The target is a phage protein with this sequence: MKNFNKEVFDVLRTDAIIKTELGGEFIYQFVKGNDKTDIWITFSELNRSPGVYAENEEKTSNVMYQVDIWSMSPIKTQLKSAVQAAMKKLSFQRISTFPDYEMDTKIYRYGFRFLTEIMN

The starting design was a 70-residue minibinder: MSRREREIRRAVEEQREMLKQPFKDLIEKKGFSDEELERLLVEAVEEAYDSGLDPGVVERKFQRKILRAL

Backbone model:
């Protein structure tokens, strides 16, 4: 089954605005690595779901990615917009967002769920 | 086994399949055991149960547990 992990990693890593706002290439699949950074991005594929049916046959599948911005400070709108624009280059559309602040760890999180449809 | 327990077990199995590569990386690169990761995932699923077991919510809770354990 084809996934887009490499493509998502590369599009986020090479974006000039994202790199500037993170102060580096702090993009990780699923969980933060060993780098000492106060702001980073994680991504991971979620379960696929059926897309468009025609003539009682599934013609497409939906591919979903969770992309999260993590930061010790409030997350700037420019960074949120840059993530969305980068994912749009891969034809992923934002379908929901999940802002969060965890009081115990004092970490801000801004989560995206992105969706694209592929042919079977 | 109760309905709750069956739903939790199924959600854990589904999430573990989607997280197969992250599990492998965490074991090989961060020193976690498979049993420890399974336990943390079960906890995340249990905590997400009343929210309807949305895969994104489960994954977020699991990510937090991993981050705290590092």
């Amino acid at each position: 089954m084809k996934n887009f992990n490499k493509e998502v990693f590369d599009v986020l890593r090479t974006d000039a605005i994202i790199k500037t706002e993170l102060g580096g290439e702090f993009i990780y699949q699923f969980v933060k690595g060993n780098d000492k950074t106060d702001i980073w991005i994680t991504f991971s594929e979620l379960n696929r779901s059926p897309g468009v049916y025609a003539e009682n046959e599934e013609k497409t599948s939906n591919v979903m990615y969770q992309v999260d911005i993590w930061s010790m400070s409030p997350i700037k709108t420019q960074l949120k917009s840059a993530v969305q624009a980068a994912m749009k280059k891969l034809s992923f559309q934002r379908i929901s967002t999940f802002p969060d602040y965890e009081m115990d760890t004092k970490i801000y999180r801004y989560g995206f769920r992105f969706l694209t449809e592929i042919m079977n | 086994m109760s309905r709750r327990e069956r739903e939790i077990r199924r959600a854990v199995e589904e999430q573990r399949e989607m997280l197969k590569q992250p599990f492998k990386d965490l074991i090989e690169k961060k020193g976690f055991s498979d049993e420890e990761l399974e336990r943390l995932l079960v906890e995340a699923v249990e905590e997400a149960y009343d929210s309807g077991l949305d895969p994104g919510v489960v994954e977020r809770k699991f990510q937090r547990k991993i981050l705290r354990a590092l």

Nothing here was measured; all structures and binding effects are computational predictions.

## Mutant 1

L26V/P55N/R64Q sent predicted affinity down relative to the starting design, which remained the incumbent, or best design so far. The edits shortened a hydrophobic side chain in binder helix 1 and removed a proline and a positive charge from helix 3. Neither sequence could be placed reliably on the target, so contacts could not explain the drop.

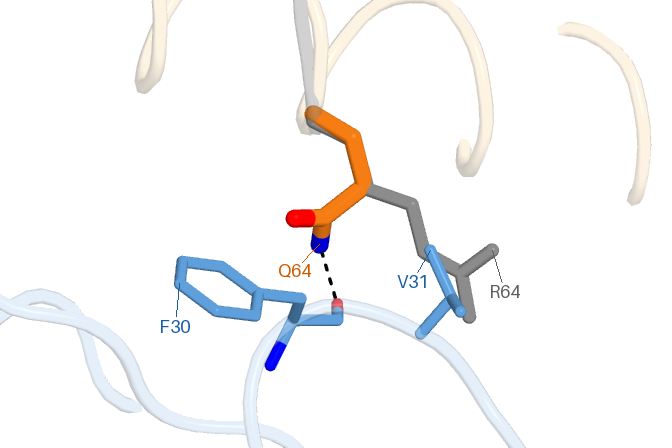
R64Q near target F30 and V31, with the old binder laid onto the new pose; close-ups show old side chains in gray, new ones in orange and target residues in blue. Throughout, dashed lines are the polar contacts of just the one model drawn; the text follows the consensus of the predictions, so the two can differ.

## Mutant 2

R60Y/R68Y left the design a weaker predicted binder. Both edits traded an arginine in helix 3 for a neutral aromatic side chain. The binding position was still uncertain, leaving no contacts to interpret.

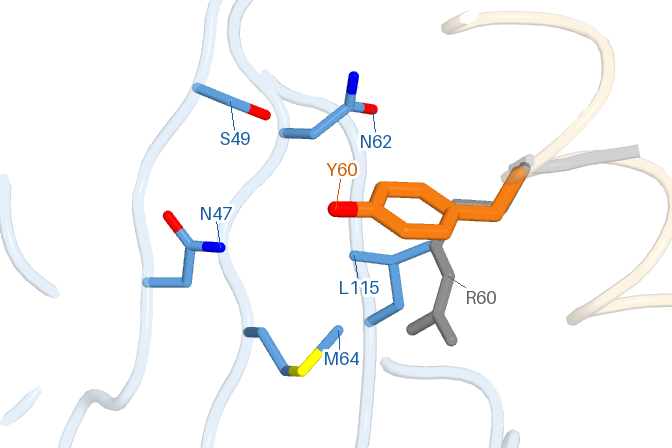
R60Y near target N47, S49 and M64, with the old binder laid onto the new pose.

## Mutant 3

M18R/R60Y versus the incumbent: predicted weaker. The helix 3 tyrosine was now paired with a new charge in helix 1. Again no dependable pose emerged, and the loss could not be assigned to either edit.

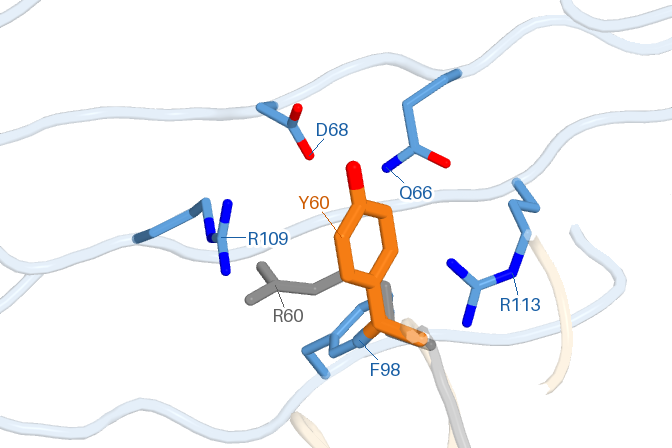
R60Y near target Q66, D68, F98 and R109, with the old binder laid onto the new pose.

## Mutant 4

P55D/G56Y/L67M moved predicted affinity up and became the incumbent. With these helix 3 edits, the binder settled into a credible pose on the target's strands. Binder D55 formed a salt bridge with target R113. Binder Y56 lay against target F98, D100 and R109, hydrogen bonding to R109 and the F98 backbone, while binder M67 rested on target loop residue K32.

Replacing glycine with tyrosine probably supplied both a packing surface and a steadier helix, though the edits' contributions were not separated.

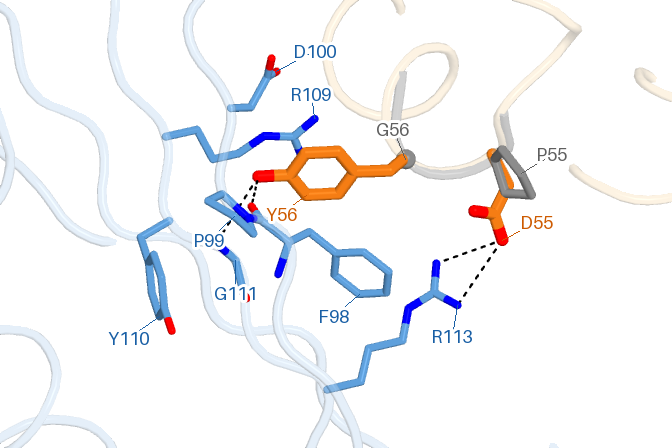
G56Y and P55D near target F98, D100, R109 and R113, with the old binder laid onto the new pose.

## Mutant 5

R60Y/M67Y made the design a far weaker predicted binder. In the incumbent, binder R60 had lain against target W70, D100, E102 and R109, forming salt bridges with the acidic residues, and binder M67 had met target K32. The mutant no longer had a reliable pose. Losing the charge pairing was a plausible cause, since tyrosine cannot replace it, but M67Y may also have contributed.

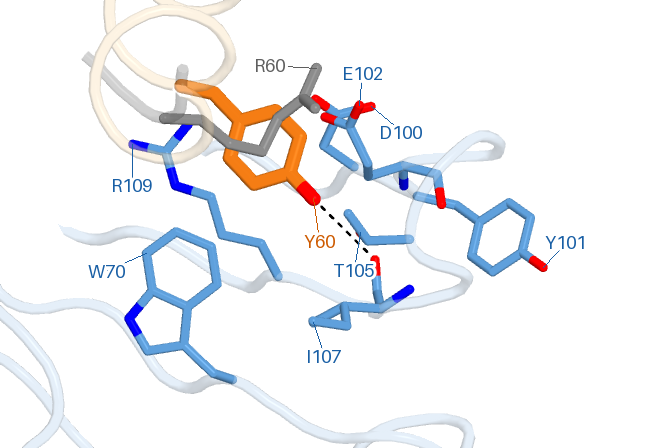
R60Y with target W70, D100, E102 and R109.

## Mutant 6

K30Y/E59Y versus the incumbent: predicted far stronger, and both edits were carried forward. In helix 1, binder K30 had made no lasting contact, whereas Y30 leaned on target V31. In helix 3, binder E59 had hydrogen bonded to target Q66; Y59 instead packed against that residue and target F30 and L46. Covering these hydrophobic loop residues with aromatic rings likely drove the gain.

Elsewhere, binder Y56 gained a hydrogen bond to target D68, and binder Q63 gained one to target R109. Binder R60 moved away from the like-charged R109, and binder M67 left target K32.

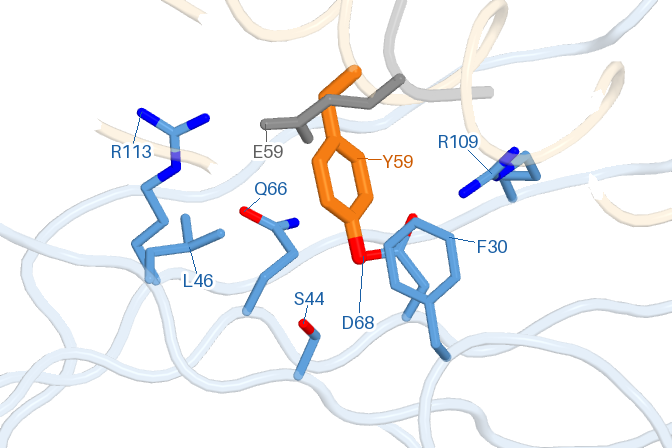
E59Y with target F30, L46, Q66 and neighbouring residues.

## Mutant 7

K20R/M67F brought predicted affinity down. Binder K20 had only grazed target N47, while R20 packed against it and formed a hydrogen bond. However, binder M67, by now seated on target V31 and W70, gave way to a phenylalanine that contacted target K32 instead. Binder R68 also lost its salt bridge with target D104. Flexible methionine may have fitted beside W70 better than a rigid ring.

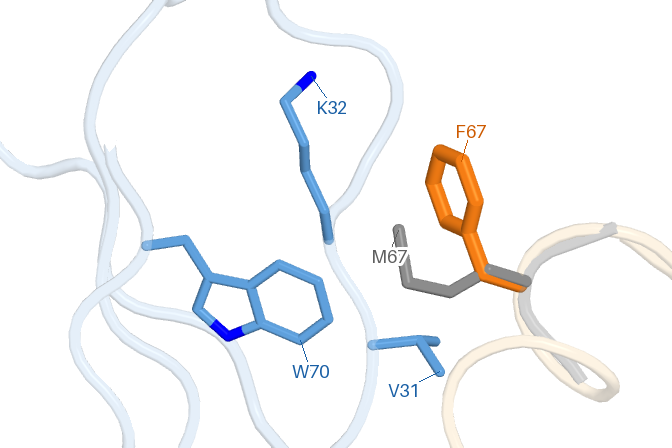
M67F with target V31, K32 and W70.

## Mutant 8

D25L/L70Q left the design a stronger predicted binder, and it became the incumbent. In helix 1, binder D25 had hydrogen bonded to target Q29, and L25 replaced that bond with packing. At the binder's terminal loop, L70 had brushed target V31, and Q70 was similarly peripheral beside V31 and K32.

Leucine may have helped by sparing a charged group the loss of its surrounding water. The contacts did not settle this, especially as binder Y56 stopped packing against target D68 and binder I66 left target V31.

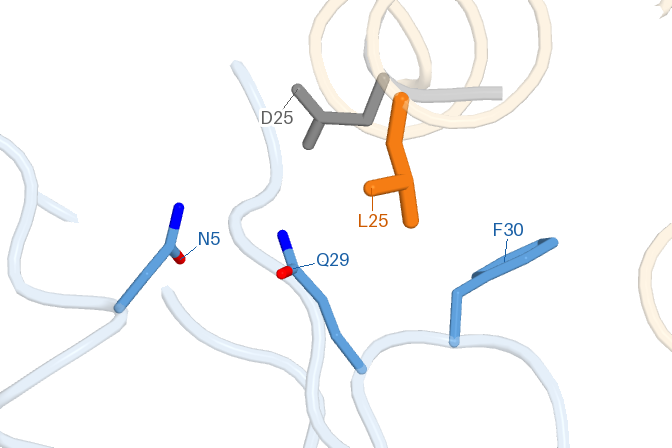
D25L with target N5, Q29 and F30.

## Mutant 9

Y30K/R60K versus the incumbent: predicted far weaker, with a different pose. Binder Y30 had covered target V31, and binder R60 had lain against target D100 and R109, forming a salt bridge with D100. Neither lysine kept a consistent contact. Retaining the positive charge at binder position 60 was therefore not enough here, although the simultaneous loss of Y30 prevented a clean comparison of lysine with arginine.

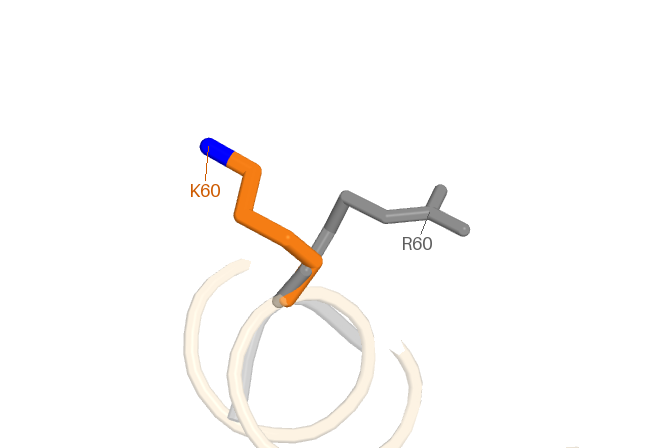
R60K, with the old binder laid onto the new pose and no target residue close enough to be drawn.

## Mutant 10

P22V/Q63K sent predicted affinity far down. In helix 1, binder V22 contacted target F30 as proline had. Binder K63 kept glutamine's packing against target F30 and W70 and its hydrogen bonds to target T42 and the F30 backbone, but exchanged the hydrogen bond to target R109 for a salt bridge with target D68.

Meanwhile, binder Y56 lost its bond to D68, and binder R60 came close to the like-charged R109. Lysine, which cannot accept a hydrogen bond as glutamine can, may have upset this polar network.

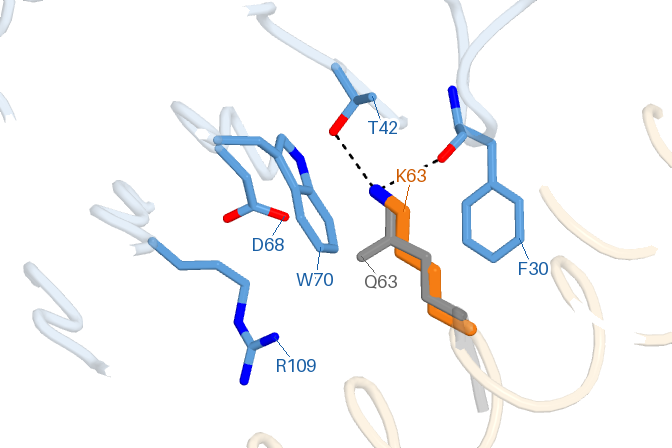
Q63K with target F30, T42, D68, W70 and R109.

## Mutant 11

E14R/P22D made the design a weaker predicted binder. Binder position 14, in helix 1, stayed clear of the target with either residue. Binder D22 kept proline's contact with target F30 and added hydrogen bonds to target Q29 and S44.

Binder Y59 and I66 picked up some packing, but binder Q21 left target E45, binder Y56 lost its bond to target D68, and binder R64 lost its salt bridge with target D104. The new bonds may not have repaid those losses or the cost of putting a charge against F30.

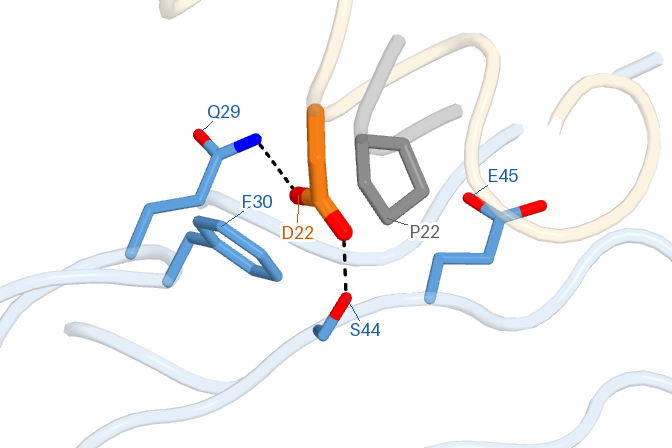
P22D with target Q29, F30, S44 and E45.

## Mutant 12

E14L/K20I versus the incumbent: predicted equivalent, and the edits were not kept. Binder position 14 again made no lasting contact. Binder K20 had rested against target N47, which I20 only skimmed. Neither helix 1 position appeared to depend much on its charge.

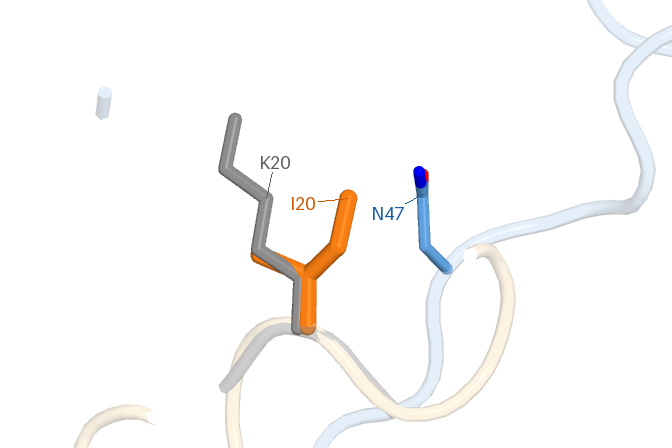
K20I with target N47.

## Mutant 13

D55P/Y56Q moved predicted affinity down. Restoring proline at binder position 55 reduced the salt bridge with target R113 to a glancing contact. Binder Y56 had packed against target Q66 and F98 while hydrogen bonding to target D68; Q56 bonded to Q66 instead and lay against F98 and R113.

Binder Q63 also lost its bond to target R109, and binder R64 its bridge to target D104. New packing by binder R64 and I66 apparently did not compensate.

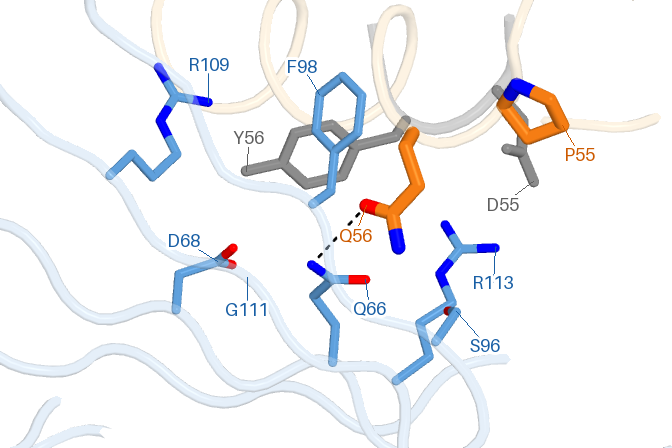
Y56Q and D55P with target Q66, D68, F98 and R113.

## Mutant 14

L19A/Y56K left the design a weaker predicted binder. In helix 1, alanine gave up the light contact between binder L19 and target L46. Binder K56 still met target F98 but lost tyrosine's contacts with target Q66 and D68, forming no salt bridge with the latter.

The links from binder Q63 to target R109 and binder R64 to target D104 again disappeared, though R64 gained packing against target W70 and binder R68 paired with target E102. Lysine seemed a poor substitute for a ring with a hydroxyl at its tip.

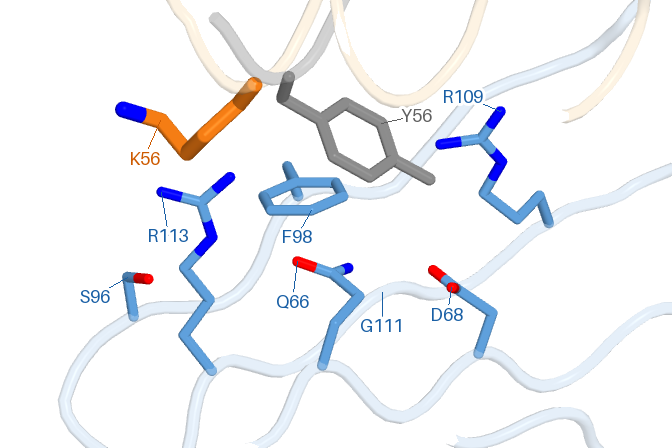
Y56K with target Q66, D68, F98 and R109.

## Mutant 15

L26I/R64E versus the incumbent: predicted weaker. In helix 1, binder I26 retained leucine's contact with target F30. The charge reversal at binder position 64 exchanged salt bridges with target E102 and D104 for pairing with target R109. Binder Y56 gained a hydrogen bond to R109, and binder I66 met target V31. Even so, abandoning the acidic patch was the likelier source of the loss.

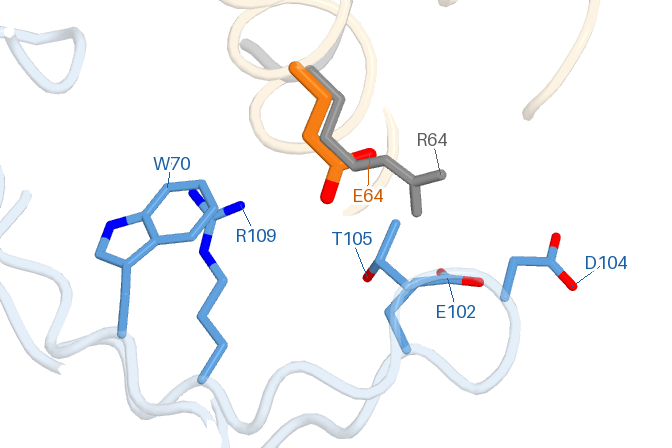
R64E with target E102, D104 and R109.

## Mutant 16

Y56W/Y59R brought predicted affinity far down. Binder W56 spread across target Q66, F98, G111, F112 and R113, with a backbone hydrogen bond involving target R109, but lost the bond to target D68. Binder R59 hydrogen bonded to Q66, gave up tyrosine's packing against target F30 and L46, and sat near the like-charged R113.

Binder R60 also approached target R109, binder Q63 lost its bonds to target T42 and R109, and binder R64 parted from target D104. Lost hydrophobic cover and crowded positive charges probably outweighed the broader tryptophan contact.

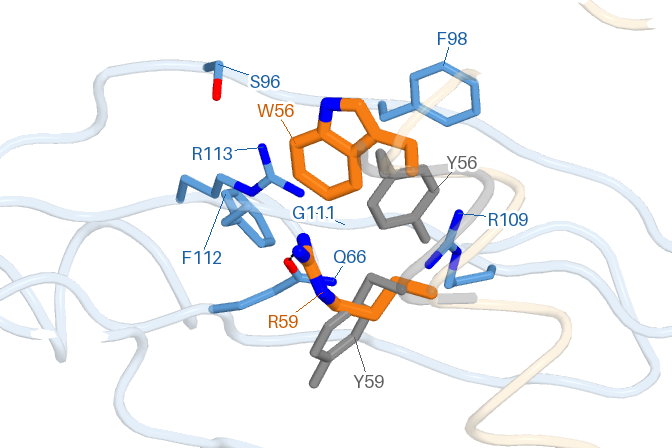
Y56W and Y59R with target Q66, F98, R109, G111 and R113.

## Mutant 17

Y56M/Q70M made the design a weaker predicted binder. Binder M56 lay against target F98 and R113 but lost the contacts with target Q66 and D68. Binder M70 sat more firmly on target V31 than glutamine had. Like the other replacements for Y56, methionine lacked the hydrogen bond to D68, suggesting that packing alone was insufficient there.

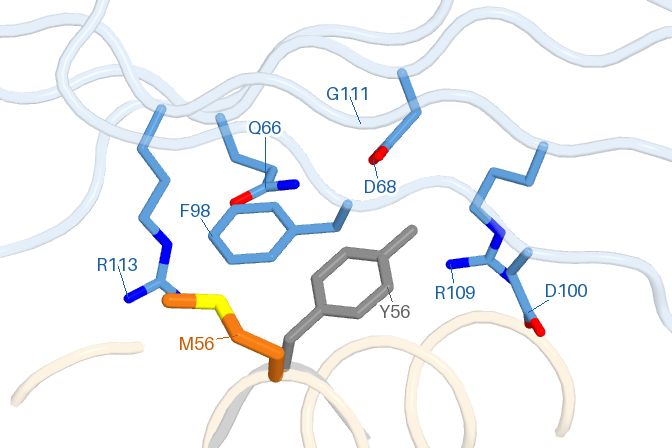
Y56M with target Q66, D68, F98 and R113.

## The final design and the target's preferences

Mutant 8 was the best overall, carrying D25L/K30Y/P55D/G56Y/E59Y/L67M/L70Q. It had a confidently modelled interface and was predicted to bind far more strongly than the starting design.

Its sequence was: MSRREREIRRAVEEQREMLKQPFKLLIEKYGFSDEELERLLVEAVEEAYDSGLDDYVVYRKFQRKIMRAQ

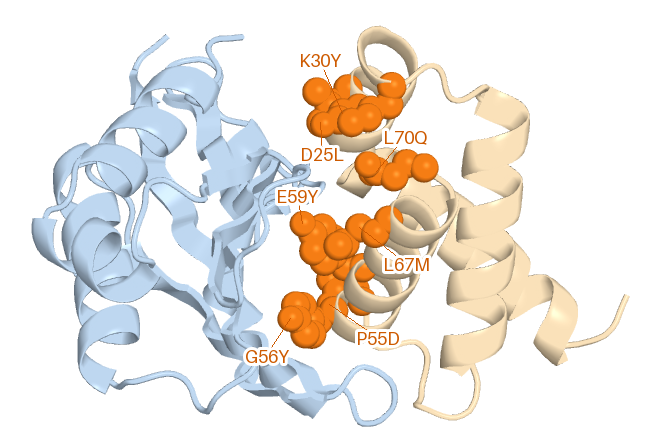
The final complex, with the target in pale blue, the binder in pale orange and side chains that differ from the start as orange spheres.

The predictions favored hydrophobic cover for the target's loops. Binder P22, L26, Y59, F62 and I66 gathered around target F30, with Y59 also reaching target L46 and binder Y30 covering target V31. Nearby, binder L25 met target Q29 and binder M67 met target W70. Binder E17 and the backbone of M18 hydrogen bonded to target N47, though neither bond was tested in this pose.

Along the target's strands, the predictions favored precisely matched polar groups on helix 3: an acid at binder position 55 for target R113, tyrosine at 56 for target F98 and D68, and neutral glutamine at 63 for target T42, R109 and the F30 backbone. Arginines at binder positions 60 and 64 suited the acidic patch of target D100, E102 and D104. Binder positions 14 and 20 looked more tolerant.

The changes to avoid, according to the predictions, were replacing the binder's interface tyrosines or R60, introducing positive charge at binder 59 or 63, placing an acid at 22 or 64, and putting an aromatic ring at 67. Every mutant combined several edits, so these preferences remain inferences. A new hydrogen bond or salt bridge did not assure a predicted gain, particularly when existing packing or polar contacts were lost with it.